# Nanobody substitutions against a Sphingobium EthD domain-containing protein

A helical glutamine sits amid the site on this target, an EthD domain-containing protein from Sphingobium, and the nanobody meets both its side chain and its backbone. All structures and binding effects here are model predictions, not experimental findings.

Target sequence: MKKMIVFLKKKKGMSFEDFRDHYENVHVPLCGERIGHLIQDFRRYYPQNLNNLYHGRPDADASYDDGTSYDAIAVYTIKSEEALAELVRIGQDVEFQRLITQDEERFCDRAATREGVADEFTGLGING

Starting nanobody: EVQLVESGGGLVQAGGSLRLSCVASGITFNLNNLAWYRQPPGNERDWVATIWFDVLVYADSVKGRFTVSRDNAKNTLYLQMNSLEPEDTATYYCWDKRRLIWGQGTLVTVSS

This is the structural model for those sequences.
Amino acid sequence: MKKMIVFLKKKKGMSFEDFRDHYENVHVPLCGERIGHLIQDFRRYYPQNLNNLYHGRPDADASYDDGTSYDAIAVYTIKSEEALAELVRIGQDVEFQRLITQDEERFCDRAATREGVADEFTGLGING
Amino acid sequence: EVQLVESGGGLVQAGGSLRLSCVASGITFNLNNLAWYRQPPGNERDWVATIWFDVLVYADSVKGRFTVSRDNAKNTLYLQMNSLEPEDTATYYCWDKRRLIWGQGTLVTVSS
Repeated sequence: MKKMIVFLKKKKGMSFEDFRDHYENVHVPLCGERIGHLIQDFRRYYPQNLNNLYHGRPDADASYDDGTSYDAIAVYTIKSEEALAELVRIGQDVEFQRLITQDEERFCDRAATREGVADEFTGLGING
Repeated sequence: EVQLVESGGGLVQAGGSLRLSCVASGITFNLNNLAWYRQPPGNERDWVATIWFDVLVYADSVKGRFTVSRDNAKNTLYLQMNSLEPEDTATYYCWDKRRLIWGQGTLVTVSS
């Protein structure tokens, strides 16, 4: 199955709680009405209290921030190759894209939000 | 600032071929989310084809005749149009879904 990944940054000046509430209660249902039948699984993760991994580097700058801090990570599992093609076709509906974009502007920083396709690997990697 | 500029349109006989180009300026990443649309005279814009990461999707009316490709080094999306028919006459546009921007278009006229 194909995985889609989105790294979201909240709208500047918006509280994290308002960002999460809008995403969960407004944006997710809005998308789900049109594409939900194509999605096998949709997980949202809200990272908290992240730290840089600078262990073992005595001069590491603890304040270092490379600008990749994100407020949510979303992972979609698409049902099939046919579902993926249909999802792409639905994405060509200009009016639907306008609605999604308008709603995104209410709660996320679209310029800092990133999307992609991901390969999934599973298991513990402990085979000898 | 991102801009899309189409080129390669012109007059061609039915059965002929054309290759359209869409140059995307201001992009520093791979072209992962671009589409071709067309607007026949007096009609609405119709979707033609999309490149979305590694997925290519075509409208039924052009499937088998049109091919999308990209050259990321030149920031260019291509539309190869073969076996052109008079109903393919339209202004062809490039669209960036993520940024909601359109190019200015390039006119293709297919004569019988």

Numbering runs sequentially along each chain, without an antibody scheme. The glutamine is target Gln92, initially contacted by the binder's framework residues Tyr37 and Trp47 and by Thr50 of CDR2. More of CDR2 lies across the target's helical Leu84 and Val88 and its strand residues Met4 and Glu115 to Val117, while CDR3 reaches target Gln97, Thr101 and Arg110. Each round modifies the parent sequence, meaning the best design so far.

## Round 1: D54E

Benchmarked against the parent sequence, D54E ranks about equally for predicted binding. Neither aspartate nor the longer glutamate makes a lasting target contact from this CDR2 position, so the extra reach appears to go unused. Asp54 stays.

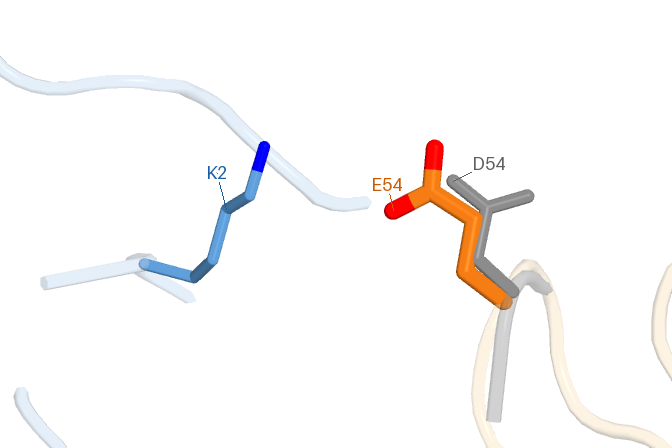
D54E near target Lys2, with the old side chain gray, the new one orange and the target blue. Throughout, dashed lines are the polar contacts of just the one model drawn; the description keeps to bonds found in a majority of the models.

## Round 2: V55F

It would seem that V55F leaves predicted affinity about where it was. The CDR2 phenylalanine rests against target Leu84, as valine did. The pose shifts, bringing binder Phe53 onto target Met4 but separating binder Thr50 from target Gln92. Gains and losses may cancel, and the substitution is dropped.

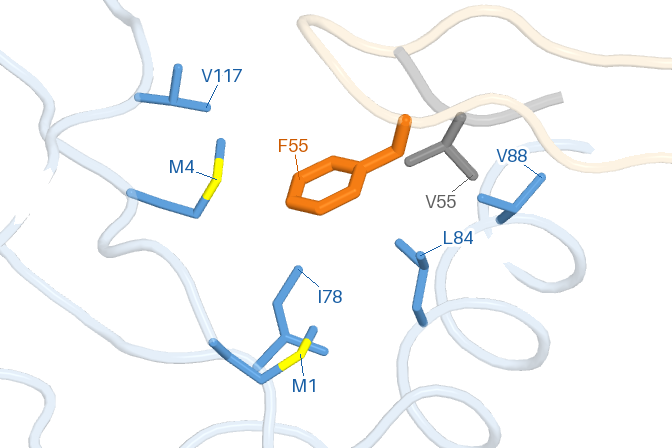
V55F with target Met4, Ile78, Leu84, Val88 and Val117.

## Round 3: F53T/L100R

The F53T/L100R variant's modelled binding falls far below the parent's. In the parent, binder Phe53 covers the target strand from Glu115 to Val117, and binder Leu100 meets target Thr101. The variant cannot be placed reliably, so its contacts are unknown. Losing hydrophobic surface is a plausible cause, but neither substitution can be singled out, and neither is kept.

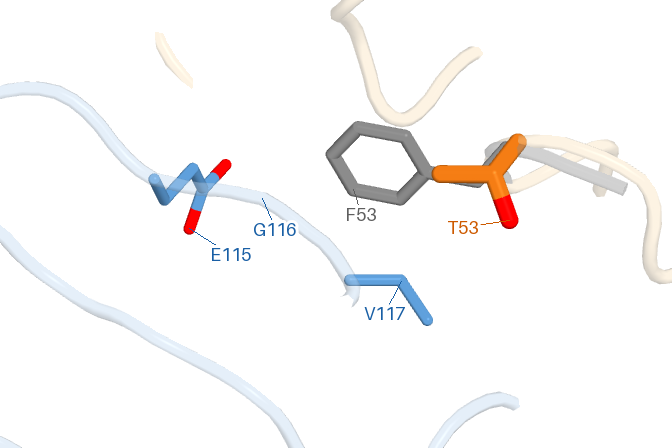
F53T laid onto the earlier design's pose, beside target Glu115, Gly116 and Val117.

## Round 4: T28N/L100G

Set against the parent sequence, T28N/L100G ranks about the same for computed binding. CDR1 position 28 has no stable target contact either way. Glycine in CDR3 gives up target Thr101, while binder Arg98 gains a hydrogen bond to the backbone of target Ala111, which may compensate. The parent stands.

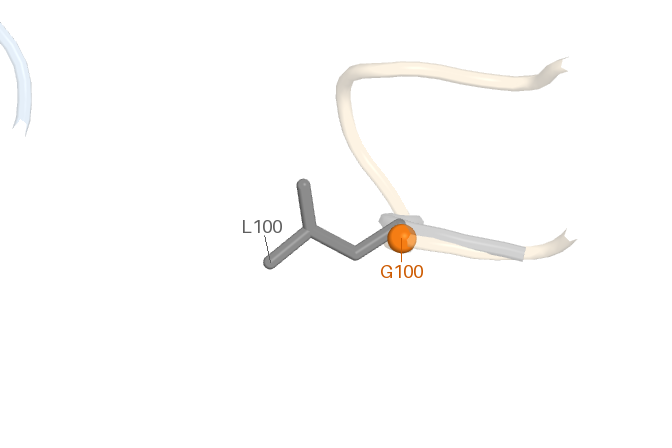
L100G with the old binder laid onto the new pose and no target residue close enough to draw.

## Round 5: A35H/R98E

Predicted affinity seems essentially unmoved by A35H/R98E. Where binder Ala35 only grazes target Gln92, histidine hydrogen-bonds to it, though binder Thr50 loses its own bond to that glutamine. In CDR3, Glu98 loses the backbone hydrogen bond that arginine made to target Arg110. These effects may offset each other, and the pair is set aside.

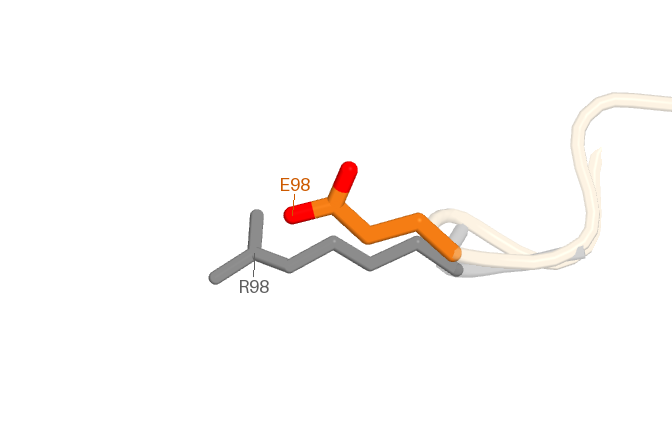
R98E with the old binder laid onto the new pose and no target residue within drawing range.

## Round 6: V55Y/R99S

The V55Y/R99S variant's predicted binding outperforms the parent sequence, and both substitutions carry forward. Binder Tyr55 keeps valine's contact with target Leu84 and also reaches Val117, spanning helix and strand. CDR3 position 99 makes no persistent contact before or after. The tyrosine offers the more visible explanation, but its effect is not isolated.

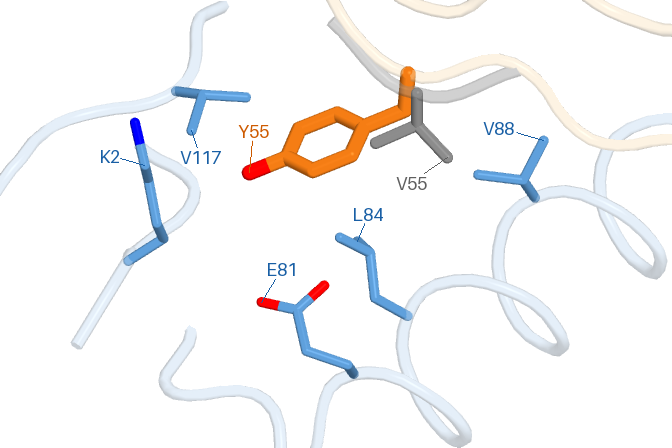
V55Y with target Lys2, Glu81, Leu84, Val88 and Val117.

## Round 7: A35V/W52F

Compared with the parent sequence, A35V/W52F ranks about level for predicted binding. Binder Val35 makes fuller contact with target Gln92 than alanine did. The smaller ring at binder position 52 holds target Met4 and Val88 but releases Leu84 and Val117. Phenylalanine looks tolerable, at least alongside Val35, but neither is adopted.

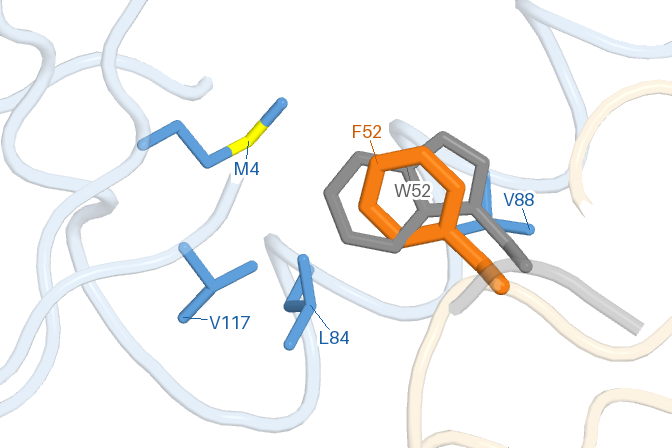
W52F with target Met4, Leu84, Val88 and Val117.

## Round 8: F29N

It would seem that F29N leaves predicted affinity higher, and it joins the parent sequence. Neither side chain at this CDR1 position engages the target consistently, so direct contacts do not explain the gain. Elsewhere, binder Tyr37 adds a hydrogen bond to target Gln92 and binder Tyr55 leaves target Val117, suggesting an indirect change in seating.

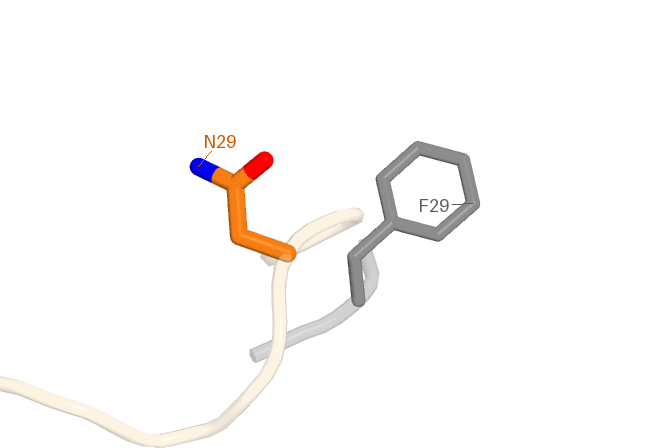
F29N, with no target residue near enough to draw.

## Round 9: T50Y/R98V

The T50Y/R98V variant's computed binding underperforms the parent by a wide margin. Binder Tyr50 still touches target Val88 and Gln92 but lacks threonine's hydrogen bond to the latter. Binder Val98 preserves the backbone bond to target Arg110 but loses a salt bridge that arginine makes with target Glu115 in this parent. Crowding, lost charge pairing or both could be responsible, and both substitutions are discarded.

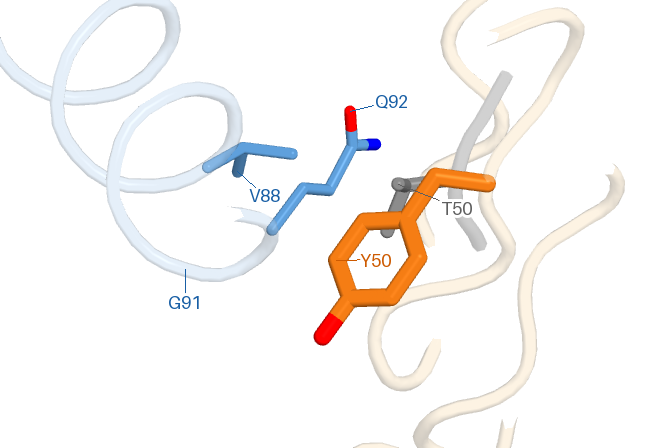
T50Y with target Val88, Gly91 and Gln92.

## Round 10: F53Y

Benchmarked against the parent sequence, F53Y ranks lower for predicted binding. The ring stays on target Gly116 and Val117 but loses Met4 and Glu115, and binder Asn33 no longer hydrogen-bonds to that glutamate. The added hydroxyl may keep the ring from settling against the strands. Phe53 stays.

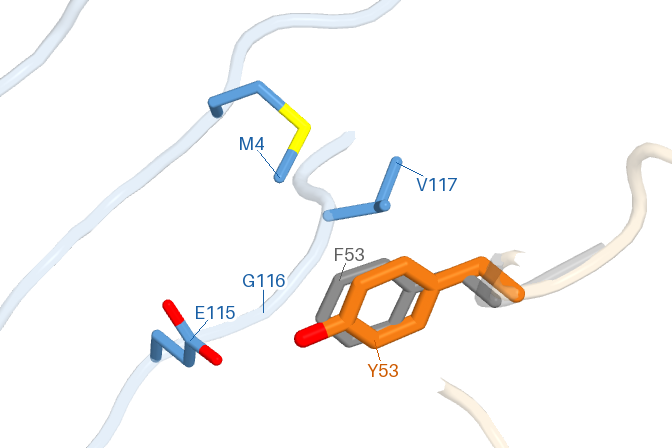
F53Y with target Met4, Glu115, Gly116 and Val117.

## Round 11: F53I/L100H

F53I/L100H appears to lower modelled affinity. Of phenylalanine's broad footprint, binder Ile53 retains only target Gly116. Binder His100 keeps leucine's contacts with target Gln97 and Thr101 and hydrogen-bonds to the threonine, but loses target Arg98. Reduced strand coverage could outweigh the new bond, although the effects cannot be separated. Neither carries forward.

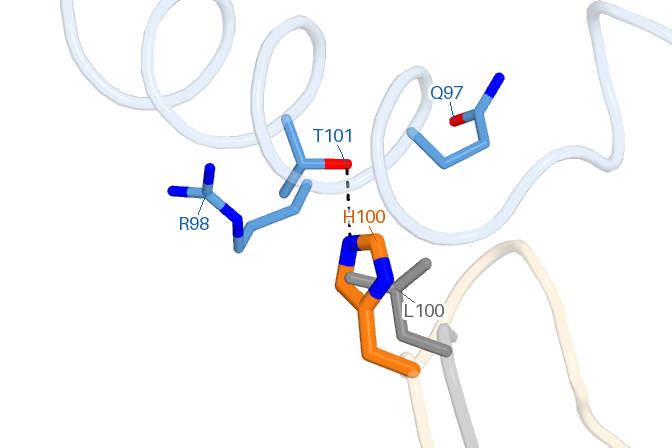
L100H with target Gln97, Arg98 and Thr101.

## Round 12: L100S

The L100S variant's predicted binding falls far short of the parent's. Leucine lies along the target helix at Gln97, Arg98 and Thr101, whereas serine finds no lasting partner. Neighbouring CDR3 contacts also disappear, suggesting that leucine braces the loop in this parent, so it stays. Glycine was tolerated in round 4, perhaps because of the different background or the bond gained there.

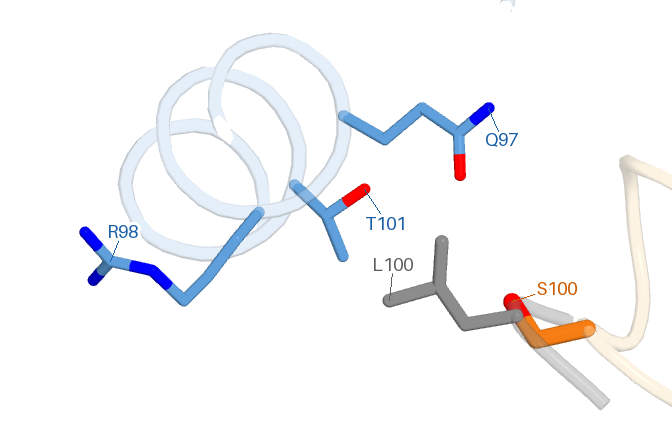
L100S with target Gln97, Arg98 and Thr101.

## Round 13: W52N

Relative to the parent sequence, W52N ranks far lower for computed binding. Binder Trp52 occupies a hydrophobic patch formed by target Met4, Ile78, Leu84, Leu87 and Val88, of which asparagine reaches only Val88. A small polar amide probably cannot cover this surface as tryptophan, or the phenylalanine of round 7, can. Trp52 stays.

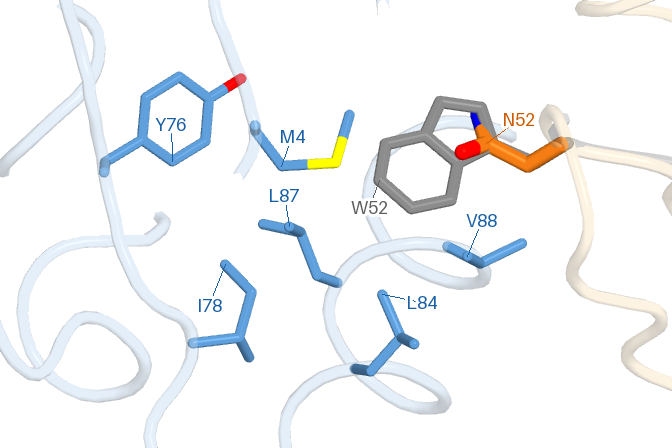
W52N with target Met4, Tyr76, Ile78, Leu84, Leu87 and Val88.

## Round 14: W95T

It would seem that W95T leaves predicted affinity much lower. The CDR3 tryptophan spreads over target Gln92, Val94 and Gln97, while threonine holds none of them, presumably because it is too short. Binder Thr50 also loses its packing against target Gln92. The substitution is rejected.

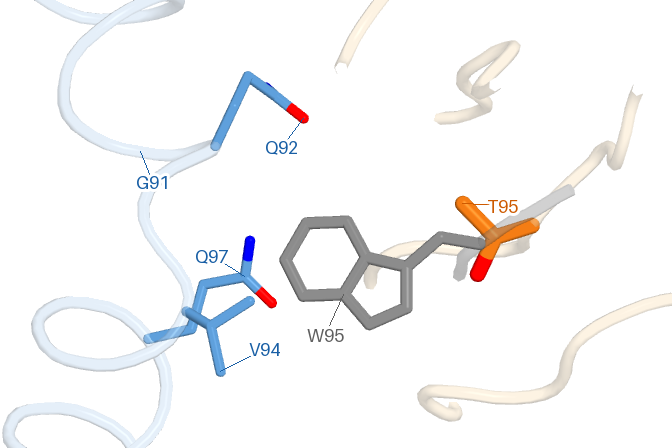
W95T with target Gly91, Gln92, Val94 and Gln97.

## Round 15: T50I

The T50I variant's modelled binding trails far behind the parent's. Isoleucine keeps this CDR2 position against target Val88 and Gln92 but has no hydroxyl to bond with the glutamine. That bond also vanishes in rounds 2 and 5 without a net penalty, so its loss is unlikely to be the whole story. Binder Trp52 slips off target Ile78 and Leu87, suggesting that the extra bulk disturbs neighbouring packing. Thr50 stays.

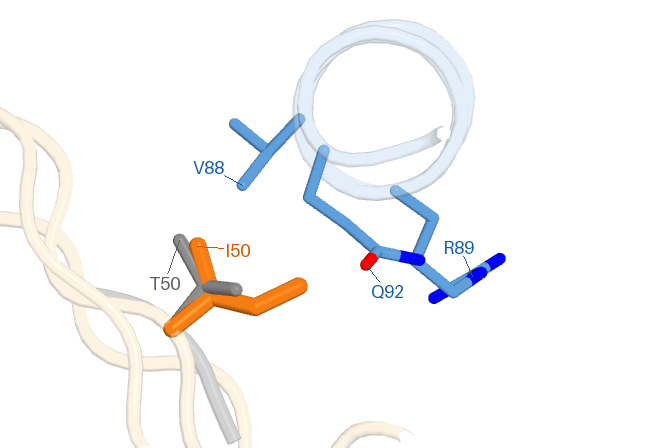
T50I with target Val88, Arg89 and Gln92.

## Round 16: W95F

Benchmarked against the parent sequence, W95F ranks lower for predicted binding. Phenylalanine only brushes target Val94 and gives up tryptophan's contacts with target Gln92 and Gln97. The penalty is smaller than with threonine, suggesting that a ring helps but the larger indole fits better. Trp95 stays.

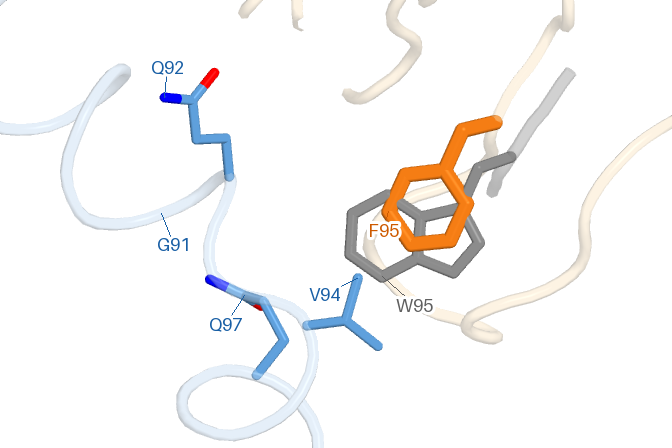
W95F with target Gly91, Gln92, Val94 and Gln97.

## Round 17: K97F

It would seem that K97F leaves computed affinity higher, and it enters the parent sequence. The CDR3 lysine touches only target Gln97, while phenylalanine also reaches Gln92, plausibly offering a flat face to both glutamines. Binder Trp95 takes over from Tyr37 in bonding to the backbone of target Gln92, and binder Tyr55 regains target Val117. These gains apparently outweigh the hydrogen bonds lost by binder Asn33 and Thr50.

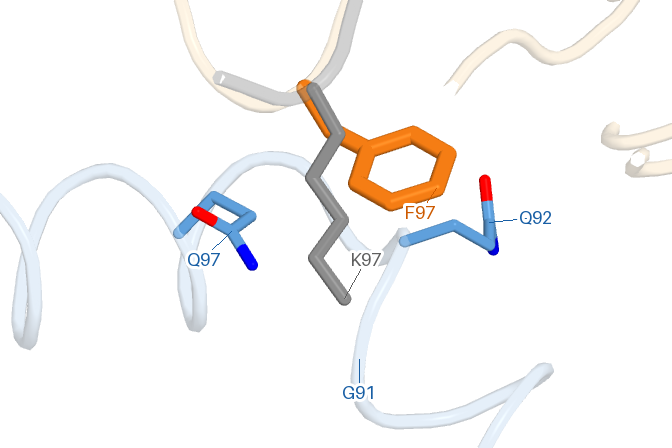
K97F with target Gly91, Gln92 and Gln97.

## Round 18: Y55W

The Y55W variant's predicted binding underperforms the parent sequence. Tryptophan keeps tyrosine's contacts with target Leu84 and Val117 and adds Met4, so its own contacts do not explain the drop. The cause may lie around target Gln92, where binder Trp95 loses its hydrogen bond and Tyr37 its packing, although other bonds return. Tyr55 stays.

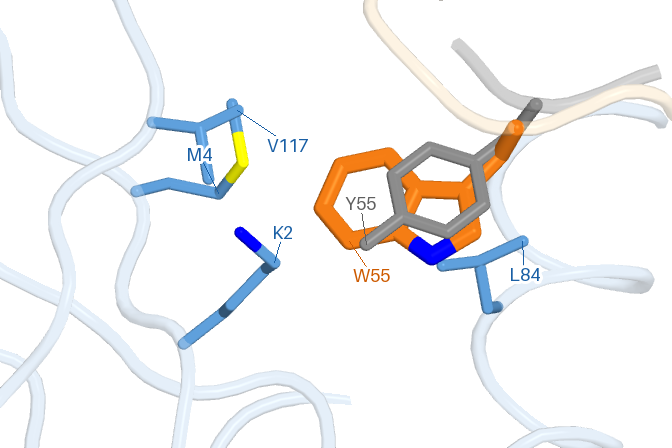
Y55W with target Lys2, Met4, Leu84 and Val117.

## Round 19: R98E

Set against the parent sequence, R98E ranks far lower for modelled binding. Binder Arg98 forms a salt bridge with target Glu115 and bonds through its backbone to target Arg110, despite their like charges. Glutamate loses both interactions and puts a negative charge beside Glu115, which probably repels it. The same substitution is tolerated in round 5, but there it comes with A35H, in a parent that lacks the salt bridge. Binder Arg98 stays.

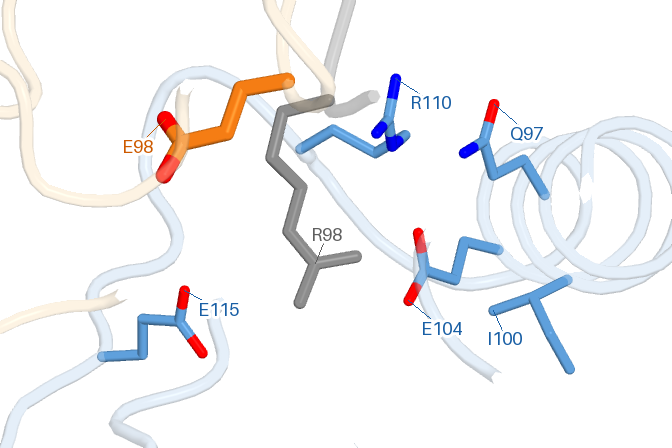
R98E with target Gln97, Glu104, Arg110 and Glu115.

## What this target wants from a binder

The best design is the round 17 variant, which carries F29N/V55Y/K97F/R99S and ranks far above the starting nanobody for predicted binding, with a confidently modelled interface.

Final nanobody: EVQLVESGGGLVQAGGSLRLSCVASGITNNLNNLAWYRQPPGNERDWVATIWFDYLVYADSVKGRFTVSRDNAKNTLYLQMNSLEPEDTATYYCWDFRSLIWGQGTLVTVSS

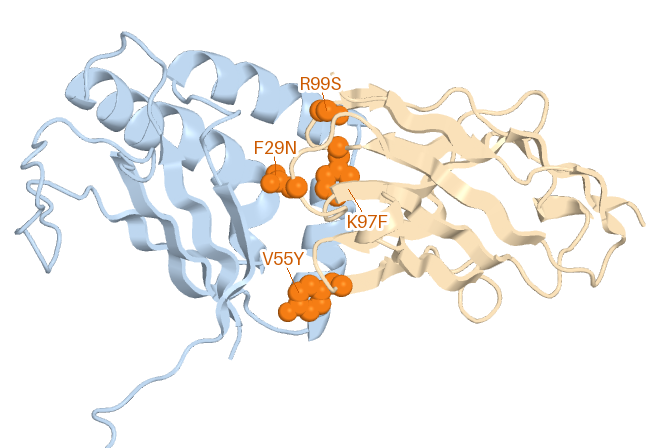
The final complex, with the target pale blue, the binder pale orange and the side chains that differ from the start as orange spheres.

The predictions favor aromatic coverage of the hydrophobic patch between the target's helix and strands. Binder Trp52 sits on target Met4, Leu84, Val88 and Val117, with binder Phe53 along the strand and Tyr55 bridging Leu84 and Val117. The fit is particular: a small polar residue at 52, an added hydroxyl at 53 and a larger ring at 55 each lower predicted binding.

Around target Gln92 and Gln97, the models prefer a second aromatic group, made of binder Tyr37, Trp47, Trp95 and Phe97, with a compact threonine at 50. Further along CDR3, they favor arginine at 98 to pair with target Glu115 and leucine at 100 to lie on the helix. Once these contacts are in place, the changes to avoid in the binder are extra bulk at 50, a smaller side chain at 95, a negative charge at 98 and a small polar residue at 100.